# Fitting a helical minibinder to an MpsC domain

The site on the Na+-translocating membrane potential-generating system MpsC domain-containing protein from Bacillota posed a problem of mixed chemistry. Its helices presented leucines and methionines alongside charged side chains, so a binder had to cover nonpolar surface while accommodating groups that are costly to remove from water.

Target sequence: MTKSKKKLESELNEAFIKLHRDLIGRGPQEIKTYIVQDMIIARFKGVLTIEEKHLVNHQYGKKLVKQMRQVLREMYSQDFEKIVEQYTNCTVLSSHSDISTRMGERIEVFILDKNLEKLLD

Starting minibinder, 63 residues: VSEEVREFIYLFFSAFVELNVDVDEGMKMLEKIYEKAKKSPNPGVEIFKELSKLSLKFVRAKQ

Modelled complex:
Amino acid sequence: MTKSKKKLESELNEAFIKLHRDLIGRGPQEIKTYIVQDMIIARFKGVLTIEEKHLVNHQYGKKLVKQMRQVLREMYSQDFEKIVEQYTNCTVLSSHSDISTRMGERIEVFILDKNLEKLLD
Amino acid sequence: VSEEVREFIYLFFSAFVELNVDVDEGMKMLEKIYEKAKKSPNPGVEIFKELSKLSLKFVRAKQ
Repeated sequence: MTKSKKKLESELNEAFIKLHRDLIGRGPQEIKTYIVQDMIIARFKGVLTIEEKHLVNHQYGKKLVKQMRQVLREMYSQDFEKIVEQYTNCTVLSSHSDISTRMGERIEVFILDKNLEKLLD
Repeated sequence: VSEEVREFIYLFFSAFVELNVDVDEGMKMLEKIYEKAKKSPNPGVEIFKELSKLSLKFVRAKQ
């Protein structure tokens, strides 16, 4: 049975939130996931802790928080990719991530081996 | 990442949680993280030494 695009985006949101909570004890405030062609684009909002928000107001603190978040992402990037592969039945060819300390927002882009959007059409 | 770095990640976020419950205990946890990272020969833990040092500076300035 073929899942609708909106249903799959919602299921991915719930799975990503659960993974964040399991790994670091809290989830982002909000996730928005979009299936666009052969990509999955996830925006994670409200990802910084209160303490990190204080640190990023200081130039050196911002650098340290970004570095720590990169380490965290490296620890768990494969877990996020496995979720994508499980829910979509696609292979993740690559993923790309960056965090904005200004907004406390992370973006993740997963490049798939198939045009998932077309398959769900 | 090494198992030691994974442990520091856990310790660091736990200290951040504690800072919002019992600031004195949270500060003690950050002090322990600093001392543990200082003793470690693993270059991968240097960031936790610097984070705990800076976090303590900010928390102490608010006290």

All structures and effects described here were computed, and none was confirmed by experiment. In each round, substitutions were made in the running best, initially the starting design, and the variant was compared with it.

## The first helix and the nonpolar patch

Round 1 changed binder Val1, which rested against target Met75, to Met. The substitution was expected to lower affinity sharply. No reliable bound arrangement emerged, and the single original contact did not explain so large an effect.

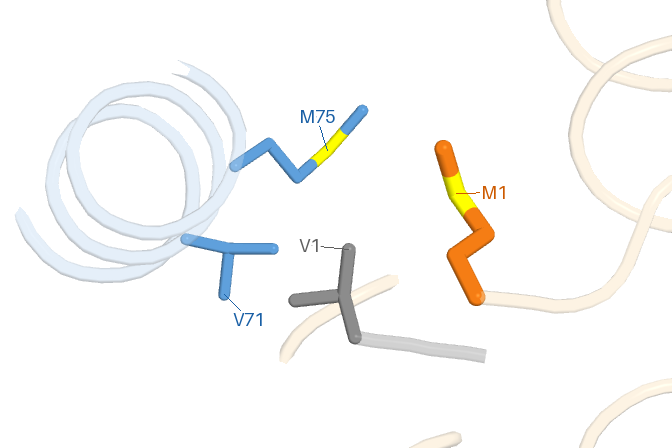
Binder Val1 to Met, overlaid on the earlier pose, with the old side chain gray, the new one orange and target Val71 and Met75 blue. These views use one predicted model apiece and draw its polar contacts as dashes; the description keeps to bonds found in a majority of the models.

Round 2 changed binder Phe13, which lay against target Thr49, Met68, Arg69 and Leu72, to Trp. The variant was predicted to bind far less avidly than the running best. It could not be placed with confidence, perhaps because this pocket suited the shape of a phenyl ring better than the larger indole.

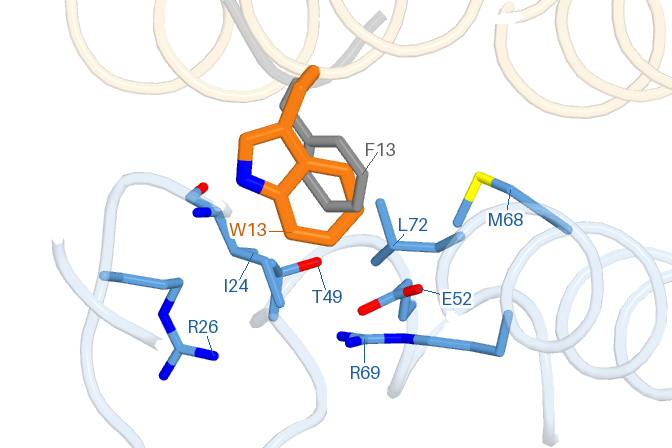
Binder Phe13 to Trp, with target Thr49, Met68, Arg69 and Leu72.

Round 3 combined Phe13 to Leu, in the same pocket, with Leu19 to Phe, at a position that grazed target Glu51. The modelled hold on the target was much looser, with no dependable complex. Leucine may also have fitted the pocket poorly, although the two effects could not be separated.

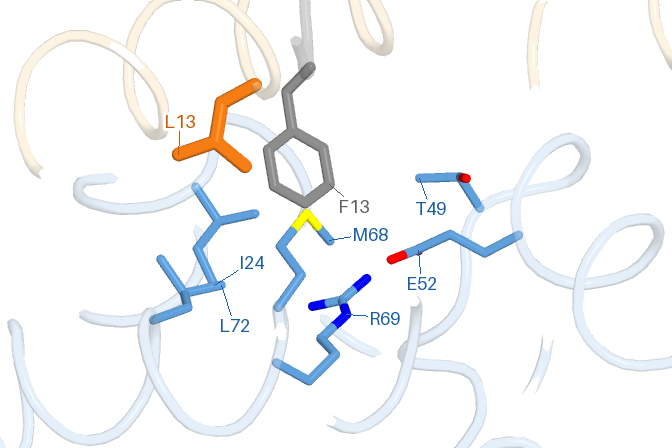
Binder Phe13 to Leu, with target Thr49, Met68, Arg69 and Leu72.

## Around target Glu51

Round 4 changed Lys62 to Arg in the binder's third helix, where the lysine had only brushed target His54. The variant was predicted to bind far more avidly and became the running best. Arg62 formed a salt bridge with target Glu51 and leaned on His54, while binder Ser55 replaced Asn20 as a hydrogen-bond partner of Glu51. The broad guanidinium group probably reached the carboxylate more readily than lysine's amine.

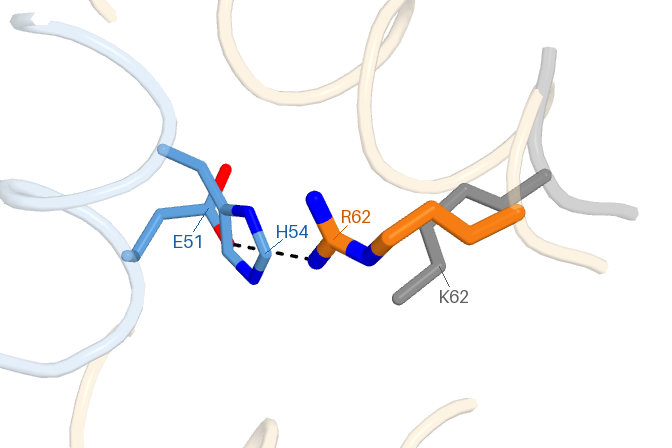
Binder Lys62 to Arg, with target Glu51 and His54.

Round 5 paired Leu19 to His with Arg62 to Leu, replacing one residue that now touched target Glu51 and another that formed the salt bridge. Put simply, the pair was predicted to make the binder stick much less tightly. No credible pose remained; loss of the charge pair was a plausible cause, though His19 may have contributed.

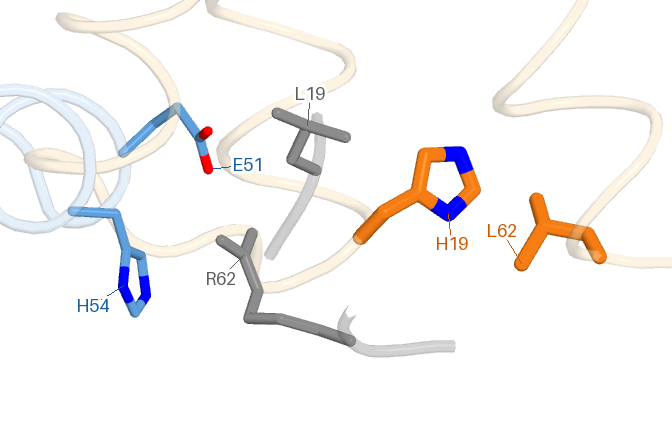
Binder Arg62 to Leu and Leu19 to His, overlaid on the earlier pose, with target Glu51 and His54.

Round 6 changed binder Phe16, which covered target Glu51, Glu52 and Leu55, to Arg. The prediction was a far poorer binder, with no settled position on the target. The nearby glutamates apparently could not compensate for putting a charge where an aromatic ring had packed.

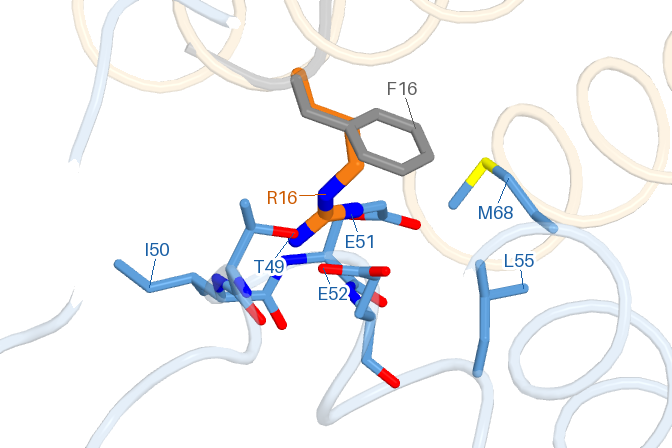
Binder Phe16 to Arg, overlaid on the earlier pose, with target Glu51, Glu52 and Leu55.

## The margins of the site

Round 7 combined Val1 to Leu with Glu50 to Ile. Val1 had touched target Glu74 and Met75, while Glu50 had hydrogen-bonded to target Tyr60 and lain against Leu64. The substitutions were expected to lower affinity greatly, and the binding mode became uncertain. Isoleucine's side chain could not keep the hydrogen bond, but either change might have been responsible.

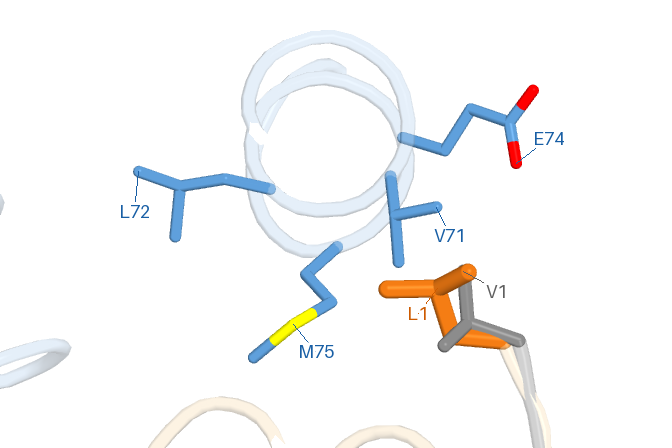
Binder Val1 to Leu, overlaid on the earlier pose, with target Glu74 and Met75.

Round 8 joined Asn20 to Phe, at a position in faint contact with target Ile50, with Glu50 to Tyr, beside target Tyr60. The variant was predicted to bind far less avidly and had no trustworthy pose. One or both rings may have been too bulky for these formerly polar positions.

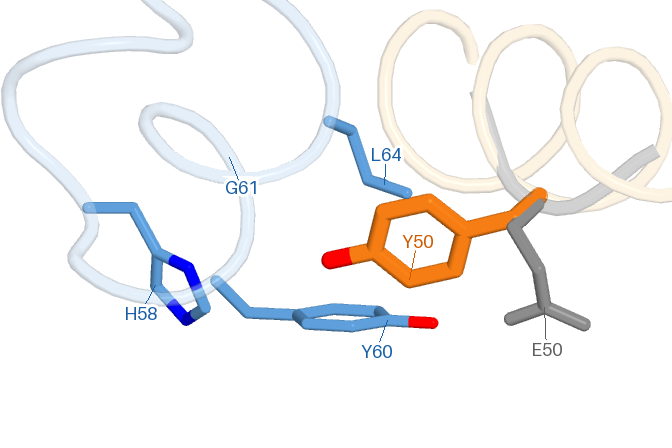
Binder Glu50 to Tyr, overlaid on the earlier pose, with target Tyr60 and Leu64.

Round 9 changed Tyr10 to Trp and Leu54 to Ile. The tyrosine had skimmed target Leu23, and the leucine had rested on target Leu55. Judged against the running best, the computed hold was much looser. Without a reliable complex, added bulk at position 10 could not be distinguished from altered branching at 54 as the cause.

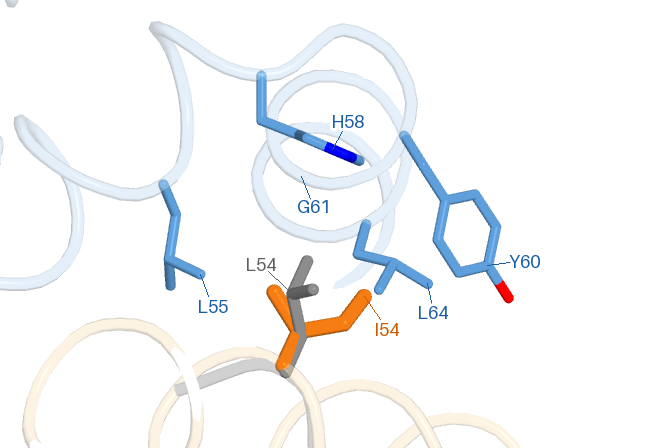
Binder Leu54 to Ile, overlaid on the earlier pose, with target Leu55, Tyr60 and Leu64.

Round 10 changed binder Val17, which had no steady target contact, to Leu. The variant was expected to bind more avidly and was carried forward. Leu17 met target Gly25 and Arg26, and binder Asn20 settled against target Ile50. The longer side chain probably spanned a gap to the target loop.

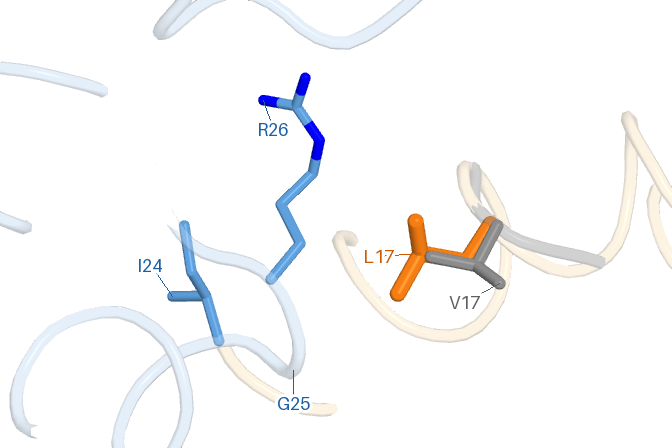
Binder Val17 to Leu, with target Ile24, Gly25 and Arg26.

## Across the two binding helices

Round 11 paired Phe12 to Gly with Glu50 to Phe, replacing partners of target Met68 and of target Tyr60 and Leu64, respectively. The binder was predicted to stick much less tightly and could not be positioned reliably. Glycine may have left a cavity or destabilized the helix, but the glutamate's hydrogen-bonding group was removed as well.

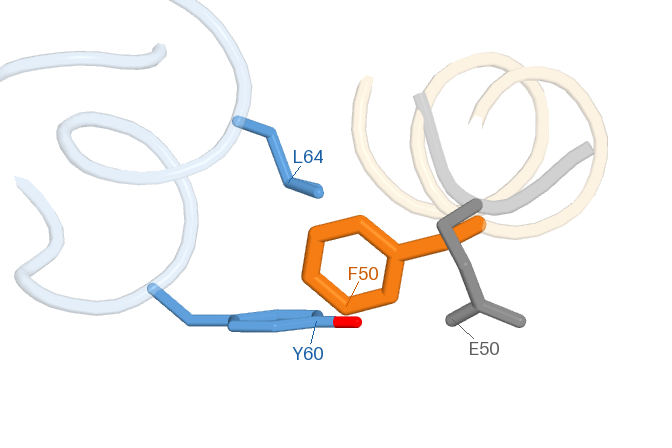
Binder Glu50 to Phe, overlaid on the earlier pose, with target Tyr60 and Leu64.

Round 12 changed binder Ser55, hydrogen-bonded to target Glu51, to His. The computed result was a far poorer binder with no convincing bound structure. The imidazole ring was probably too large for the space beside the glutamate.

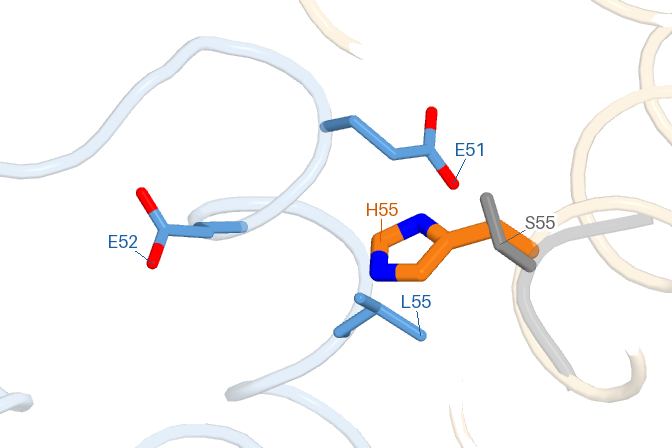
Binder Ser55 to His, overlaid on the earlier pose, with target Glu51, Glu52 and Leu55.

Round 13 combined Ile9 to Val with Asn20 to Glu. Ile9 had contacted target Val71, Leu72 and Met75, and Asn20 had touched target Ile50. The pair was expected to raise affinity, and both were kept. Val9 retained the same partners, whereas Glu20 added a salt bridge to target Arg26 and a hydrogen bond to the Ile50 backbone. These bonds offered a likely explanation, although neither substitution was made alone. Among other shifts, binder Tyr10 gained a hydrogen bond to target Tyr76, and Ser55 lost its bond to Glu51.

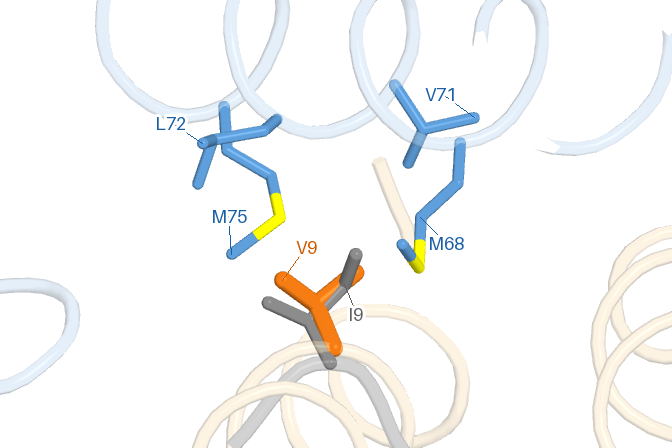
Binder Ile9 to Val, with target Val71, Leu72 and Met75.

Round 14 changed binder Phe58, which lay across target His54, Leu55 and His58, to Leu. The variant was predicted to bind about as avidly as the running best and was not adopted. Leu58 touched only Leu55, while binder Ser55 regained its hydrogen bond, suggesting that the histidine contacts were dispensable or their loss was offset.

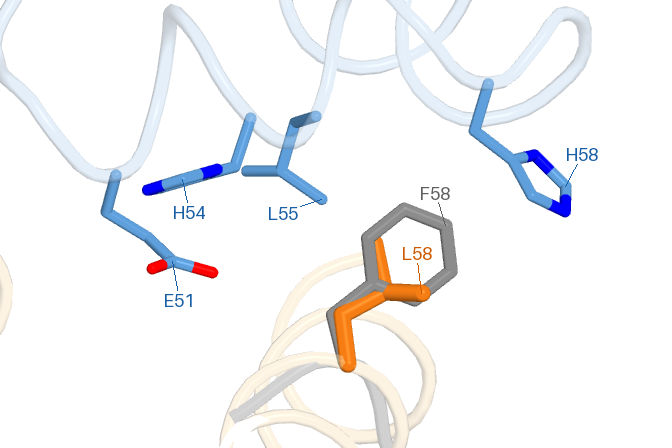
Binder Phe58 to Leu, with target His54, Leu55 and His58.

Round 15 changed binder Leu54, then against target Leu55 and Tyr60, to Met. The modelled hold was neither appreciably firmer nor looser, so leucine stayed. Methionine kept both contacts, presumably because its flexible chain filled a similar space.

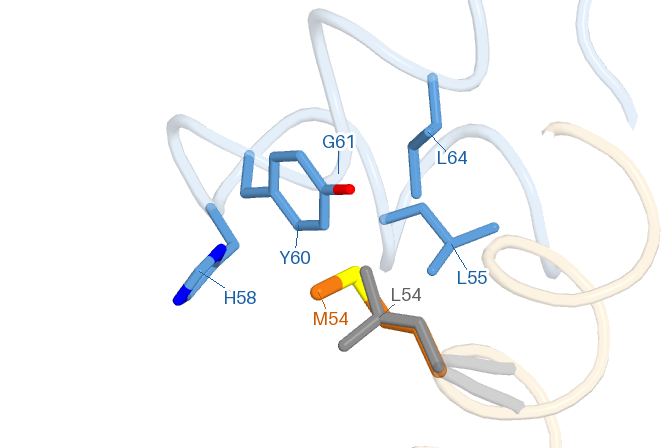
Binder Leu54 to Met, with target Leu55 and Tyr60.

Round 16 changed binder Glu20, the partner of target Arg26 and Ile50, to Trp. The variant was expected to bind far less avidly. Trp20 still touched Ile50 but made neither polar bond, and binder Val9 and Tyr10 lost contact with target Leu72 and Tyr76, respectively. This supported a role for the carboxylate that bulk could not fill.

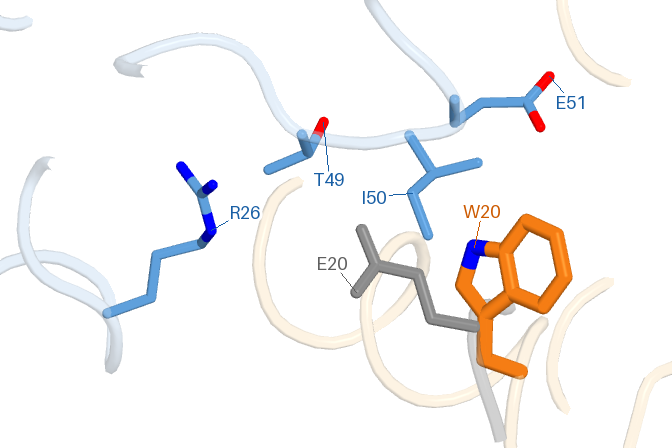
Binder Glu20 to Trp, with target Arg26 and Ile50.

Round 17 changed Arg6 to Lys and Phe12 to Met, at positions resting on target Met75 and Met68, respectively. Together they were predicted to make the binder stick more tightly, and both were retained. Each kept its partner, and binder Ser55 again hydrogen-bonded to target Glu51. Methionine may have packed more comfortably, but the contacts did not reveal which substitution mattered.

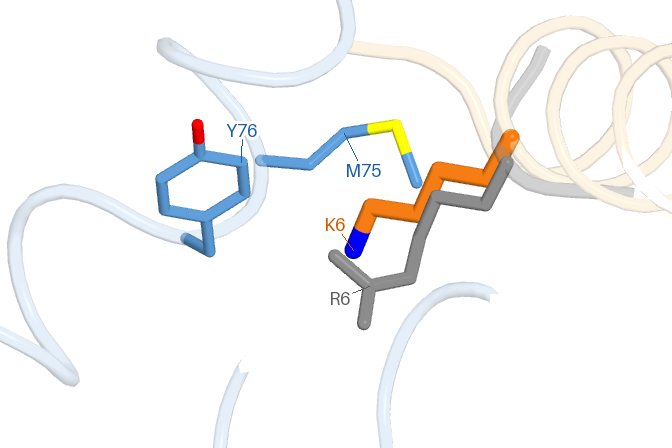
Binder Arg6 to Lys, with target Met75 and Tyr76.

## The interface as a whole

The best design came from round 17 and was predicted to bind far more strongly than the start. It carried Arg6 to Lys, Ile9 to Val, Phe12 to Met, Val17 to Leu, Asn20 to Glu and Lys62 to Arg.

Final sequence: VSEEVKEFVYLMFSAFLELEVDVDEGMKMLEKIYEKAKKSPNPGVEIFKELSKLSLKFVRARQ

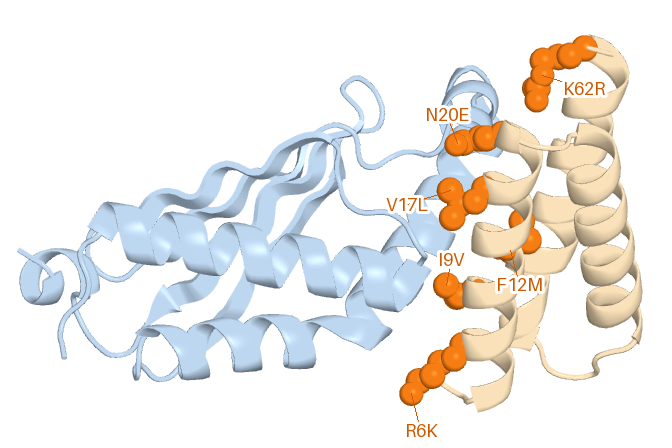
The final complex, with the target pale blue, the binder pale orange and side chains differing from the start as orange spheres.

The predictions favored a nonpolar center, with binder Phe13 and Phe16 supported by Val9, Met12, Ile47 and Leu51 over target Leu55, Leu64, Met68, Leu72 and Met75. Around it, they favored Leu17 reaching the target loop, Glu20 facing target Arg26, and Arg62 with a small Ser55 beside target Glu51. Binder position 54 accepted Leu or Met, and position 58 accepted Phe or Leu.

They argued against Met at binder position 1, Trp at 13 or 20, Arg at 16 and His at 55. They also favored keeping Glu50 opposite target Tyr60, though less conclusively, since every replacement there came with a second substitution.